The target was a PqqD family protein from Gemmatimonadota, possibly a single domain of it, and the binder was a 94-residue minibinder. All structures and effects reported here were predicted computationally, and real binding may differ.

Target sequence: MLPRPSESAIFRALPEGGVLFSTTSEVYFGVNTVGARIWELLPPATRTFDELCAALVADYSDVSAEVVRGDARRFLEQLAANGLVTPPRPEDDASDATRP

Starting design: MSIEMKATVIRYGNFIEVEVEVEVEDEGGRRRRRRIKFWLLRPPKESEEELREFFRDYFRVIMRMIKLLLGDEDFEEYEEALEELVDEIIEELR

Here is the predicted structure of the unmutated complex.
């Protein structure tokens, strides 16, 4: 499951990328076009890592799927390490999955 | 009023992080420090000058946001420091 954008993250799209700001750490992040696209693909735009990677491969056809997956995984790890996303918890997702 | 900027470039495979620390000392001698990170995923096969323009543009946007959010005084001297910072970043990316 993919993490969700944090309530403490502010994103501003720009022509060739974007800027993220963490209101808790007060750190600013400039991202290029690929980074901004990954941010925009976070839930609810996609639900799974595979769906996100498939969208990226469609957008960046000159790059192998293996490279796309590695880059996306690394970026998501940095977003989490910097508090810009909230990891999906089994409790939050499982509530829908456990309903009869 | 003075401004000092330092860049650190970190590579994670095809993912490049540029961490910039900006330190501003106001007229009262107070020092404020802010961190800016640039995350370049799959940097484009563009010229060195295009990368310089990317860092200049985004840095200026971020500095404006810092001024609006933190109420820092407008200072014109960051343009010279910005050009030196961009030179440092480009040298480390070579």
């Amino acid at each position: 499951m993919l993490p969700r954008p944090s309530e403490s993250a502010i994103f501003r799209a720009l022509p060739e990328g974007g800027v993220l700001f963490s209101t808790t750490s007060e750190v600013y992040f400039g991202v290029n076009t690929v980074g901004a696209r990954i941010w925009e693909l976070l839930p609810p735009a996609t639900r799974t890592f595979d769906e996100l990677c498939a969208a990226l491969v469609a957008d960046y056809s000159d790059v192998s799927a293996e490279v796309v997956r590695g880059d996306a995984r690394r970026f998501l790890e940095q977003l989490a390490a910097n508090g810009l996303v909230t990891p999906p918890r089994p409790e939050d997702d499982a509530s829908d999955a456990t309903r009869p | 009023m003075s401004i000092e900027m330092k860049a650190t470039v970190i590579r994670y495979g095809n993912f490049i992080e540029v961490e910039v620390e900006v330190e501003v000392e106001d007229e009262g001698g107070r020092r404020r420090r802010r961190r800016i990170k640039f995350w370049l995923l799959r940097p484009p096969k563009e010229s060195e000058e295009e990368l310089r323009e990317f860092f200049r543009d985004y840095f200026r946007v971020i500095m404006r946001m810092i001024k609006l959010l933190l109420g820092d005084e407008d200072f014109e001297e960051y343009e010279e420091a910005l050009e030196e910072l961009v030179d440092e970043i480009i040298e480390e990316l070579r």

The binder's third strand paired with the target's strand through backbone hydrogen bonds to Tyr28, Gly30 and Asn32. On one side, binder Trp39, Leu41 and Phe15 met the target's helices around Phe75. On the other, the binder's first helix covered target Leu14, Val19 and Tyr28. Every substitution below was made in the binder, on the best design so far, called the current lead.

## Variant 1: K37M, W39K, L41S

Binder Lys37 paired with the target strand and hydrogen-bonded to Asn82. Trp39 sat among target Phe29, Val31, Phe75 and Leu79, and Leu41 touched Val34, Asp71 and Phe75. Predicted binding was much weaker, and no reliable pose emerged. Putting a charge in the tryptophan's hydrophobic pocket was a plausible cause, though the three changes were not separated.

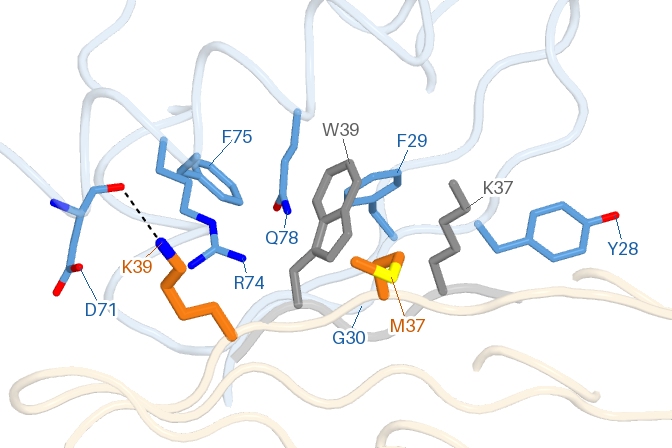
W39K and K37M near target Phe29, Phe75 and Gln78, with old side chains gray, new ones orange and target residues blue. Each close-up shows one of several predicted models, with close polar atoms joined by dashes; only those that persist from model to model count as bonds in the text.

## Variant 2: E17R, P43A

Glu17, on the binder's second strand, grazed target Gln78, while the loop residue Pro43 had no steady contact. The modelled interaction got weaker, although Arg17 hydrogen-bonded to Gln78 and Ala43 stayed clear of the target. The contacts did not explain the loss; the loop may have needed proline's stiffness.

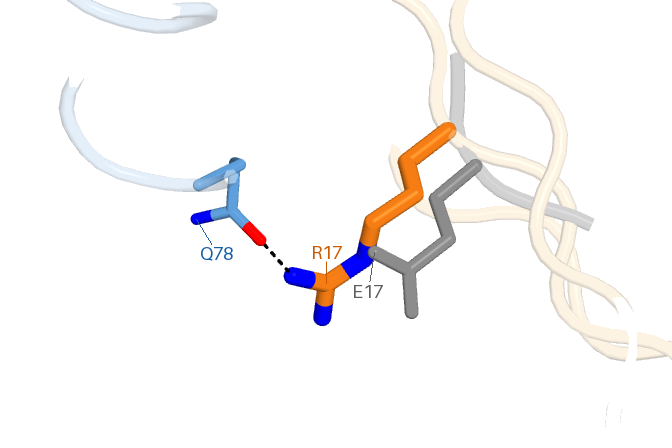
E17R beside target Gln78.

## Variant 3: F38H, R42E

Binder Phe38 lay against target Gly30, and Arg42, in the following loop, formed a salt bridge with Asp62 and touched Val63. This pair weakened predicted binding and left the pose uncertain. Glutamate may have been repelled by target Asp62, and histidine offered a less hydrophobic cover for the strand.

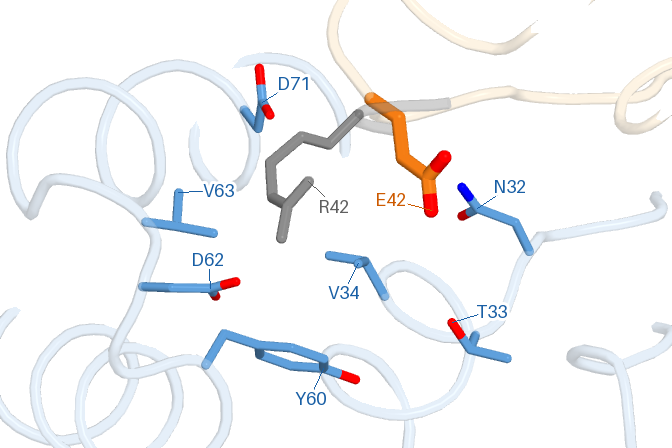
R42E with target Asp62, Val63 and Asp71.

## Variant 4: F15M, L41M, I66V

Binder Phe15 rested on target Arg74, Phe75 and Gln78, Leu41 on Val34, Asp71 and Phe75, and the helix residue Ile66 on Tyr28. Predicted binding was about the same, so the lead stood. Met41 reproduced the leucine's contacts, Met15 lost Gln78, Val66 left Tyr28, and binder Tyr12 lost Arg74. Flexible, hydrophobic methionine apparently covered the target's helices well enough.

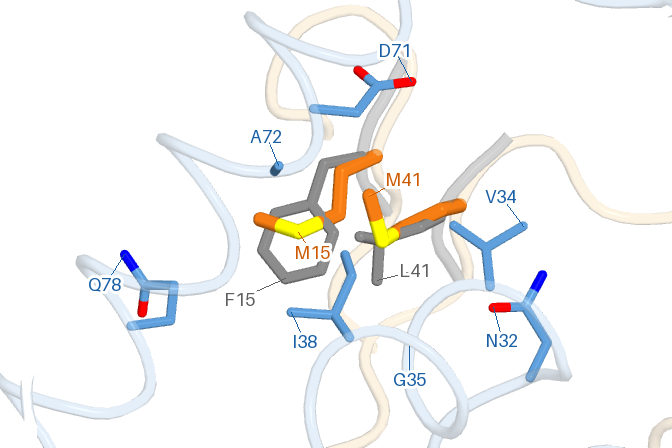
L41M and F15M near target Val34, Asp71 and Gln78.

## Variant 5: F38M, L41N, R42Q

These substitutions replaced binder Phe38 over target Gly30, Leu41 beside Asp71, and Arg42, the salt-bridge partner of Asp62. The modelled interaction held level, and none was kept. Met38 only skimmed Gly30, but Asn41 retained the leucine's contacts and added a hydrogen bond to Asp71. Gln42 reached target Val34, Val63 and Asp71. These gains may have offset the lost salt bridge.

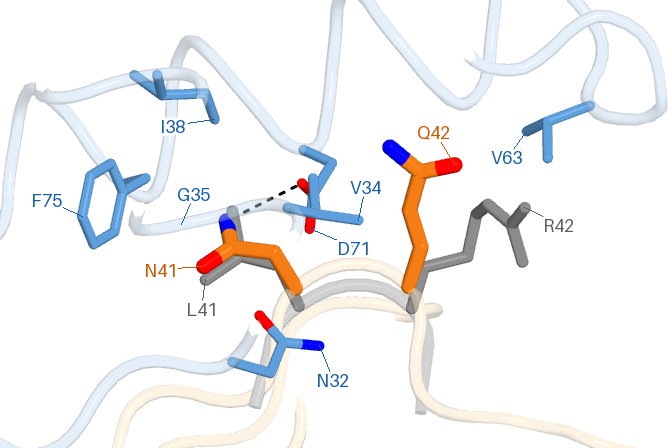
L41N and R42Q among target Val34, Val63, Asp71 and Phe75.

## Variant 6: P44E, F54T, L69F

Binder Pro44 had no lasting target contact. In the first helix, Phe54 touched target Asn32, and Leu69 touched Phe21 and Tyr28. There was little change in predicted binding, and the lead stayed. Glu44 remained free, Thr54 brushed target Glu16, and Phe69 met Ile10, Phe21 and Tyr28 only lightly. Neither replaced helix residue seemed essential in this design.

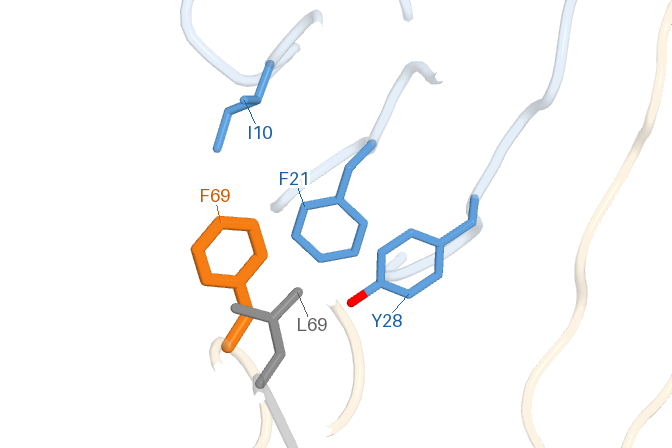
L69F near target Ile10, Phe21 and Tyr28.

## Variant 7: L41K, I62V, I66V

Binder Leu41 lay against target Val34, Asp71 and Phe75. Both isoleucines touched target Tyr28, and Ile62 also met Val19. The modelled interaction got far weaker, with no dependable pose. I66V had been tolerated in variant 4, pointing toward a charge in the partly hydrophobic site at position 41, thinner packing at 62, or both.

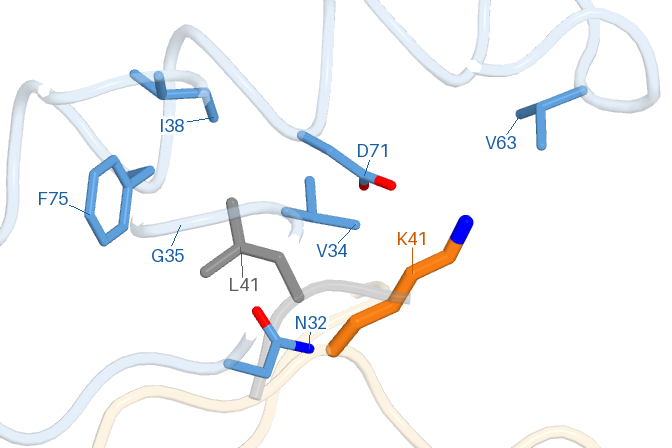
L41K with target Val34, Asp71 and Phe75.

## Variant 8: Y12D, D57R, Y58H

Binder Tyr12 leaned on target Arg74, and Asp57 had no steady partner. Tyr58 covered target Leu14, Val19 and Gly30 and hydrogen-bonded to the backbone from Glu16 to Gly18. Predicted binding was much stronger, and this became the current lead.

Asp12 formed a salt bridge with target Arg74, and Arg57 formed another with Glu16. The smaller His58 hydrogen-bonded to the backbone of target Gly18 and Val31, linking the loop and the strand. Matched charges and a better-fitting polar ring could both have helped, but their shares were unresolved.

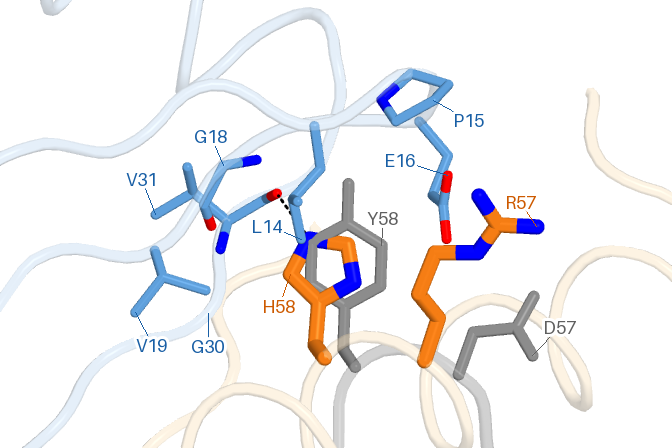
Y58H and D57R beside target Leu14, Glu16, Gly18 and Val31.

## Variant 9: F15L, R35K

In the new lead, binder Phe15 touched target Arg74 and Gln78, and Arg35 paired through its backbone with Tyr28. The variant left predicted binding essentially unchanged and was set aside. Leu15 met Arg74 and Phe75, while Lys35 only grazed Val27 and Tyr28. Position 15 evidently did not require an aromatic ring.

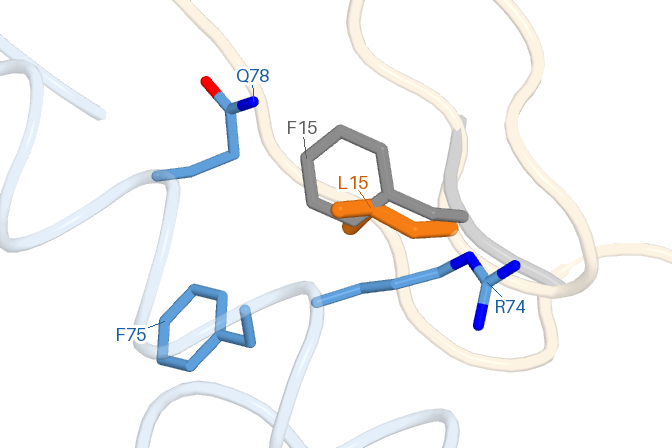
F15L against target Arg74, Phe75 and Gln78.

## Variant 10: L41M, R57Q

Binder Leu41 occupied the site by target Val34 and Phe75, and Arg57 held its salt bridge to Glu16. The modelled interaction was no stronger or weaker, so the lead remained. Met41 again matched leucine's contacts, whereas Gln57 hardly reached Glu16. This suggested that the Arg57 bridge was not the main source of the gain in variant 8.

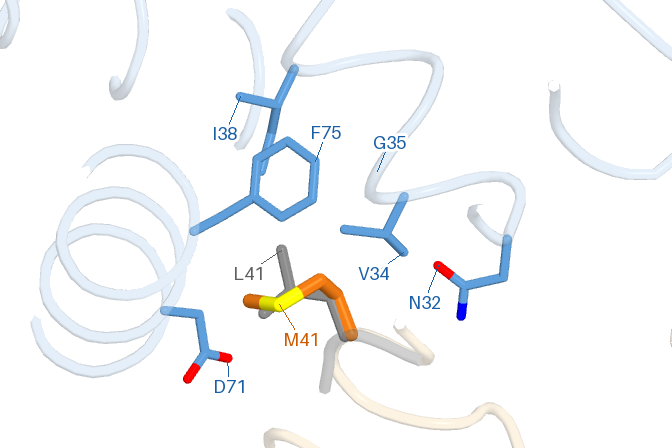
L41M among target Val34, Asp71 and Phe75.

## Variant 11: K37H, F54L

Binder Lys37 paired with the target strand, touched Phe29 and hydrogen-bonded to Asn82, while Phe54 lay on Val31 and Asn32. Predicted binding was weaker. His37 preserved the pairing but lacked the Asn82 bond, and Leu54 touched only Glu16. Either loss could have mattered. If it was the phenylalanine, its role had grown since variant 6, perhaps because neighbouring binder residue 58 was now smaller.

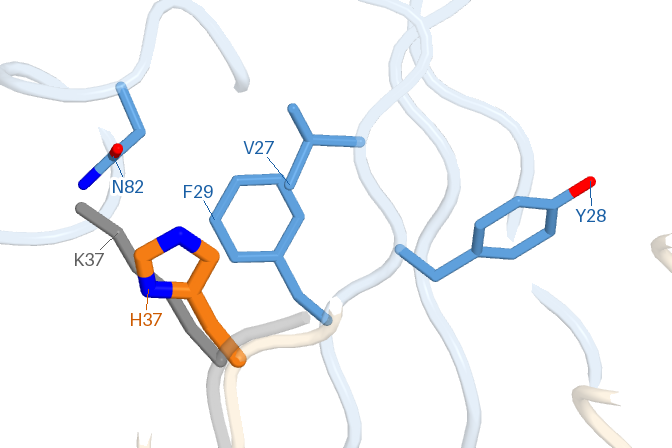
K37H near target Val27, Phe29 and Asn82.

## Variant 12: P44T, E53R

Binder Pro44 made no steady contact, and Glu53, in the first helix, just reached target Glu16. The modelled interaction got stronger, and both substitutions were carried into the current lead. Arg53 settled against Glu16, and Thr44 brushed Asp62 and Val63. Binder Pro43 now met target Val34 and Val63, and Arg57 reached Leu14. Relief of repulsion between the glutamates, a better-seated loop, or both probably accounted for the gain.

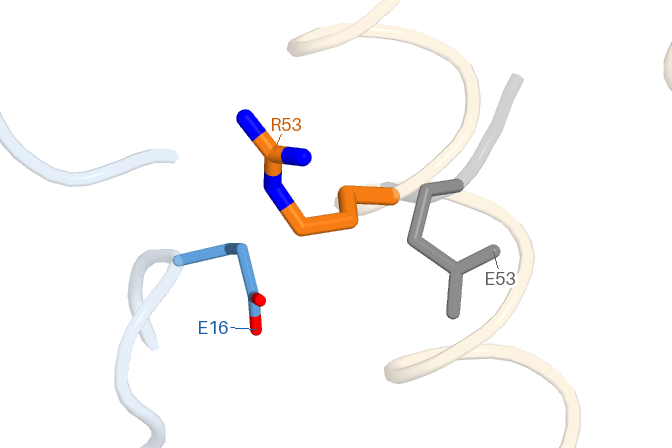
E53R beside target Glu16.

## Variant 13: K37A, L41Y

Binder Lys37 lay along target Val27 and Phe29, and Leu41 touched Val34, Asp71 and Phe75. Predicted binding fell sharply. Ala37 kept the strand pairing but lost Val27. Tyr41 hydrogen-bonded to Asp71 yet lost Phe75, and binder Phe15 parted from Phe75 and Gln78. The bulky ring may have pushed the binder off that helix, with the shortened residue 37 possibly adding to the cost.

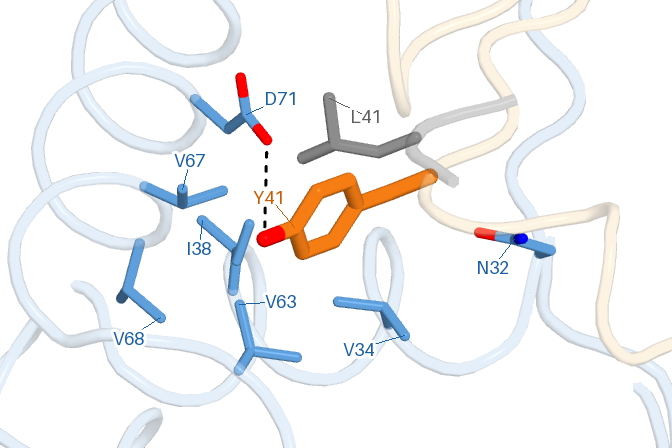
L41Y among target Val34, Val63 and Asp71.

## Variant 14: R35K, M65S

Binder Arg35 touched target Val27 and paired with Tyr28, and Met65 spread across Val19, Phe21 and Tyr28. Predicted binding scarcely moved, and the lead was retained. Lys35 made only glancing contacts, and Ser65 kept Tyr28 alone. This end of the interface appeared to tolerate some lost packing.

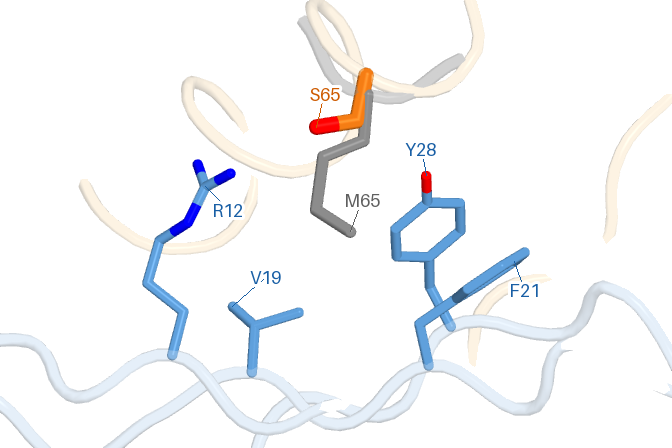
M65S near target Val19, Phe21 and Tyr28.

## Variant 15: L41I, F54N

Binder Leu41 sat by target Val34 and Phe75, and Phe54 now spanned Glu16, Val31 and Asn32. The result was a weaker modelled interaction. Ile41 retained the leucine's partners, but Asn54 kept only Glu16. Binder Glu46 also lost its hydrogen bond to target Asn32, and Arg53 left Glu16. Removing the ring looked the likelier cause, though isoleucine's branching could have contributed.

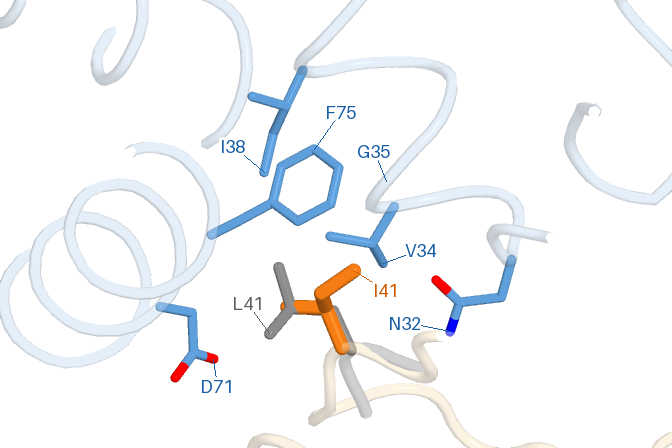
L41I with target Val34, Asp71 and Phe75.

## Variant 16: R33V, R57E

Binder Arg33 skimmed target Glu26, while Arg57 lay along Leu14, Pro15 and Glu16 and bridged to the glutamate. Predicted binding stayed about level, leaving the lead in place. Neither new residue made steady contact with the target. Even charge reversal at 57 was tolerated, perhaps because the exposed side chain could turn away while binder Arg53 stayed by Glu16.

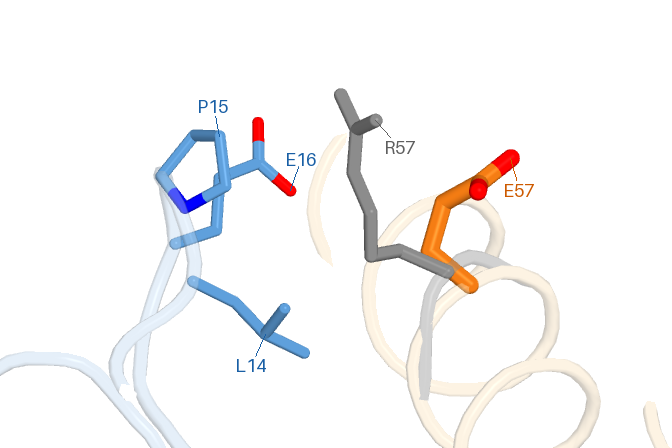
R57E beside target Leu14, Pro15 and Glu16.

## Variant 17: F15L, I66P

Binder Phe15 contacted target Arg74, Phe75 and Gln78, and Ile66 contacted Tyr28. The modelled interaction weakened. Leu15 lost Gln78, Pro66 barely met Tyr28, and binder Pro43 lost Val34 and Val63. Since F15L had been tolerated in variant 9, proline was the stronger suspect: it cannot donate a backbone hydrogen bond and probably distorted the helix.

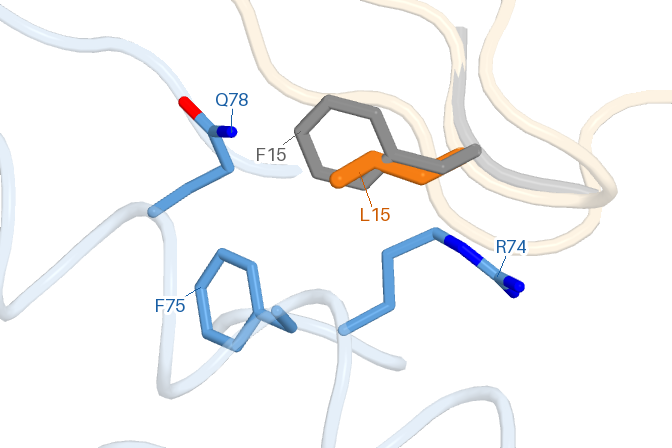
F15L near target Arg74, Phe75 and Gln78.

## Variant 18: F54K, H58Q

Binder Phe54 covered target Glu16, Val31 and Asn32. His58 nestled against the loop from Leu14 to Gly18 and hydrogen-bonded to the backbone of Gly18 and Val31. Predicted binding was far weaker. Lys54 touched only Glu16, and Gln58 held Gly30 and the Val31 bond but lost the loop. Binder Glu46 and Arg53 lost contacts too. Flexible chains seemed unable to fill the space that the two rings had occupied.

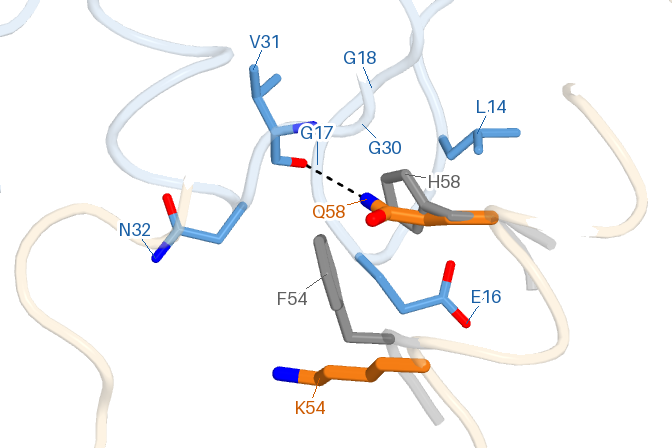
H58Q and F54K among target Leu14, Glu16, Gly18, Val31 and Asn32.

## Variant 19: D12N, P43D, I66V

Binder Asp12 formed the salt bridge with target Arg74, Pro43 rested on Val34 and Val63, and Ile66 touched Tyr28. Together the substitutions made predicted binding weaker. Neutral Asn12 only grazed Arg74, Asp43 had no steady contact, and binder Asn14 lost its hydrogen bond to Asp71. Val66 still met Tyr28, so the lost charge pair and proline packing were the more plausible causes.

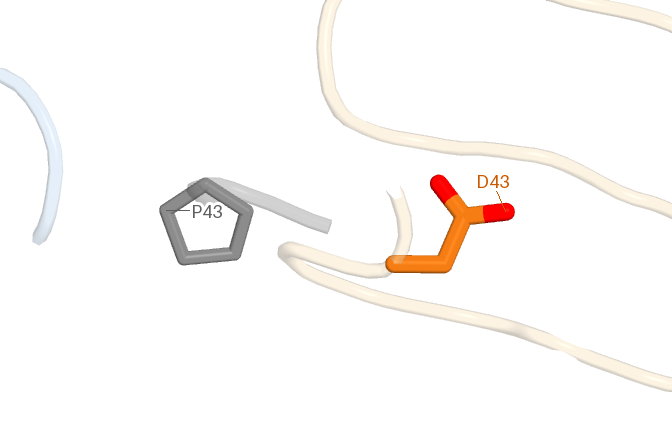
P43D, with the old binder laid onto the new pose and no target residue close enough to be drawn.

## The final design

Variant 12 was the best overall, carrying Y12D, P44T, E53R, D57R and Y58H. Its interface was modelled with confidence, and its predicted binding was much stronger than that of the starting design.

Final sequence: MSIEMKATVIRDGNFIEVEVEVEVEDEGGRRRRRRIKFWLLRPTKESEEELRRFFRRHFRVIMRMIKLLLGDEDFEEYEEALEELVDEIIEELR

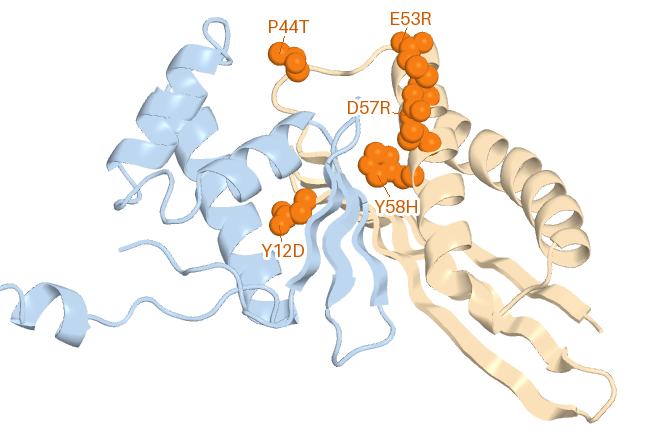
The whole final complex, with the target pale blue, the binder pale orange and side chains that differ from the start as orange spheres.

## What the predictions favor

The predictions favor a binder strand paired with target Tyr28, Gly30 and Asn32, with Trp39 filling the hydrophobic pocket by Phe29, Val31, Phe75 and Leu79. Binder position 41 suits leucine or methionine, and asparagine was tolerated. Position 15 accepts phenylalanine, leucine or methionine. Lysine is the safest choice at 37, where its long chain lies along the target strand.

On the binder's helix, the predictions favor His58 bonding to the target backbone, with Phe54 beside it covering Val31 and Asn32, and isoleucines at 62 and 66 against Tyr28. At the edges they favor binder Asp12 opposite target Arg74, Arg53 by Glu16, and Pro43, followed by Thr44, against Val34 and Val63. Binder positions 33, 35, 57 and 65 appear more forgiving.

Changes to avoid in the binder are lysine at 39, lysine or tyrosine at 41, glutamate at 42 near target Asp62, loss of Pro43, proline within the helix, and replacement of the paired rings at 54 and 58. Because substitutions were always tried in combination, these preferences remain inferences about individual positions.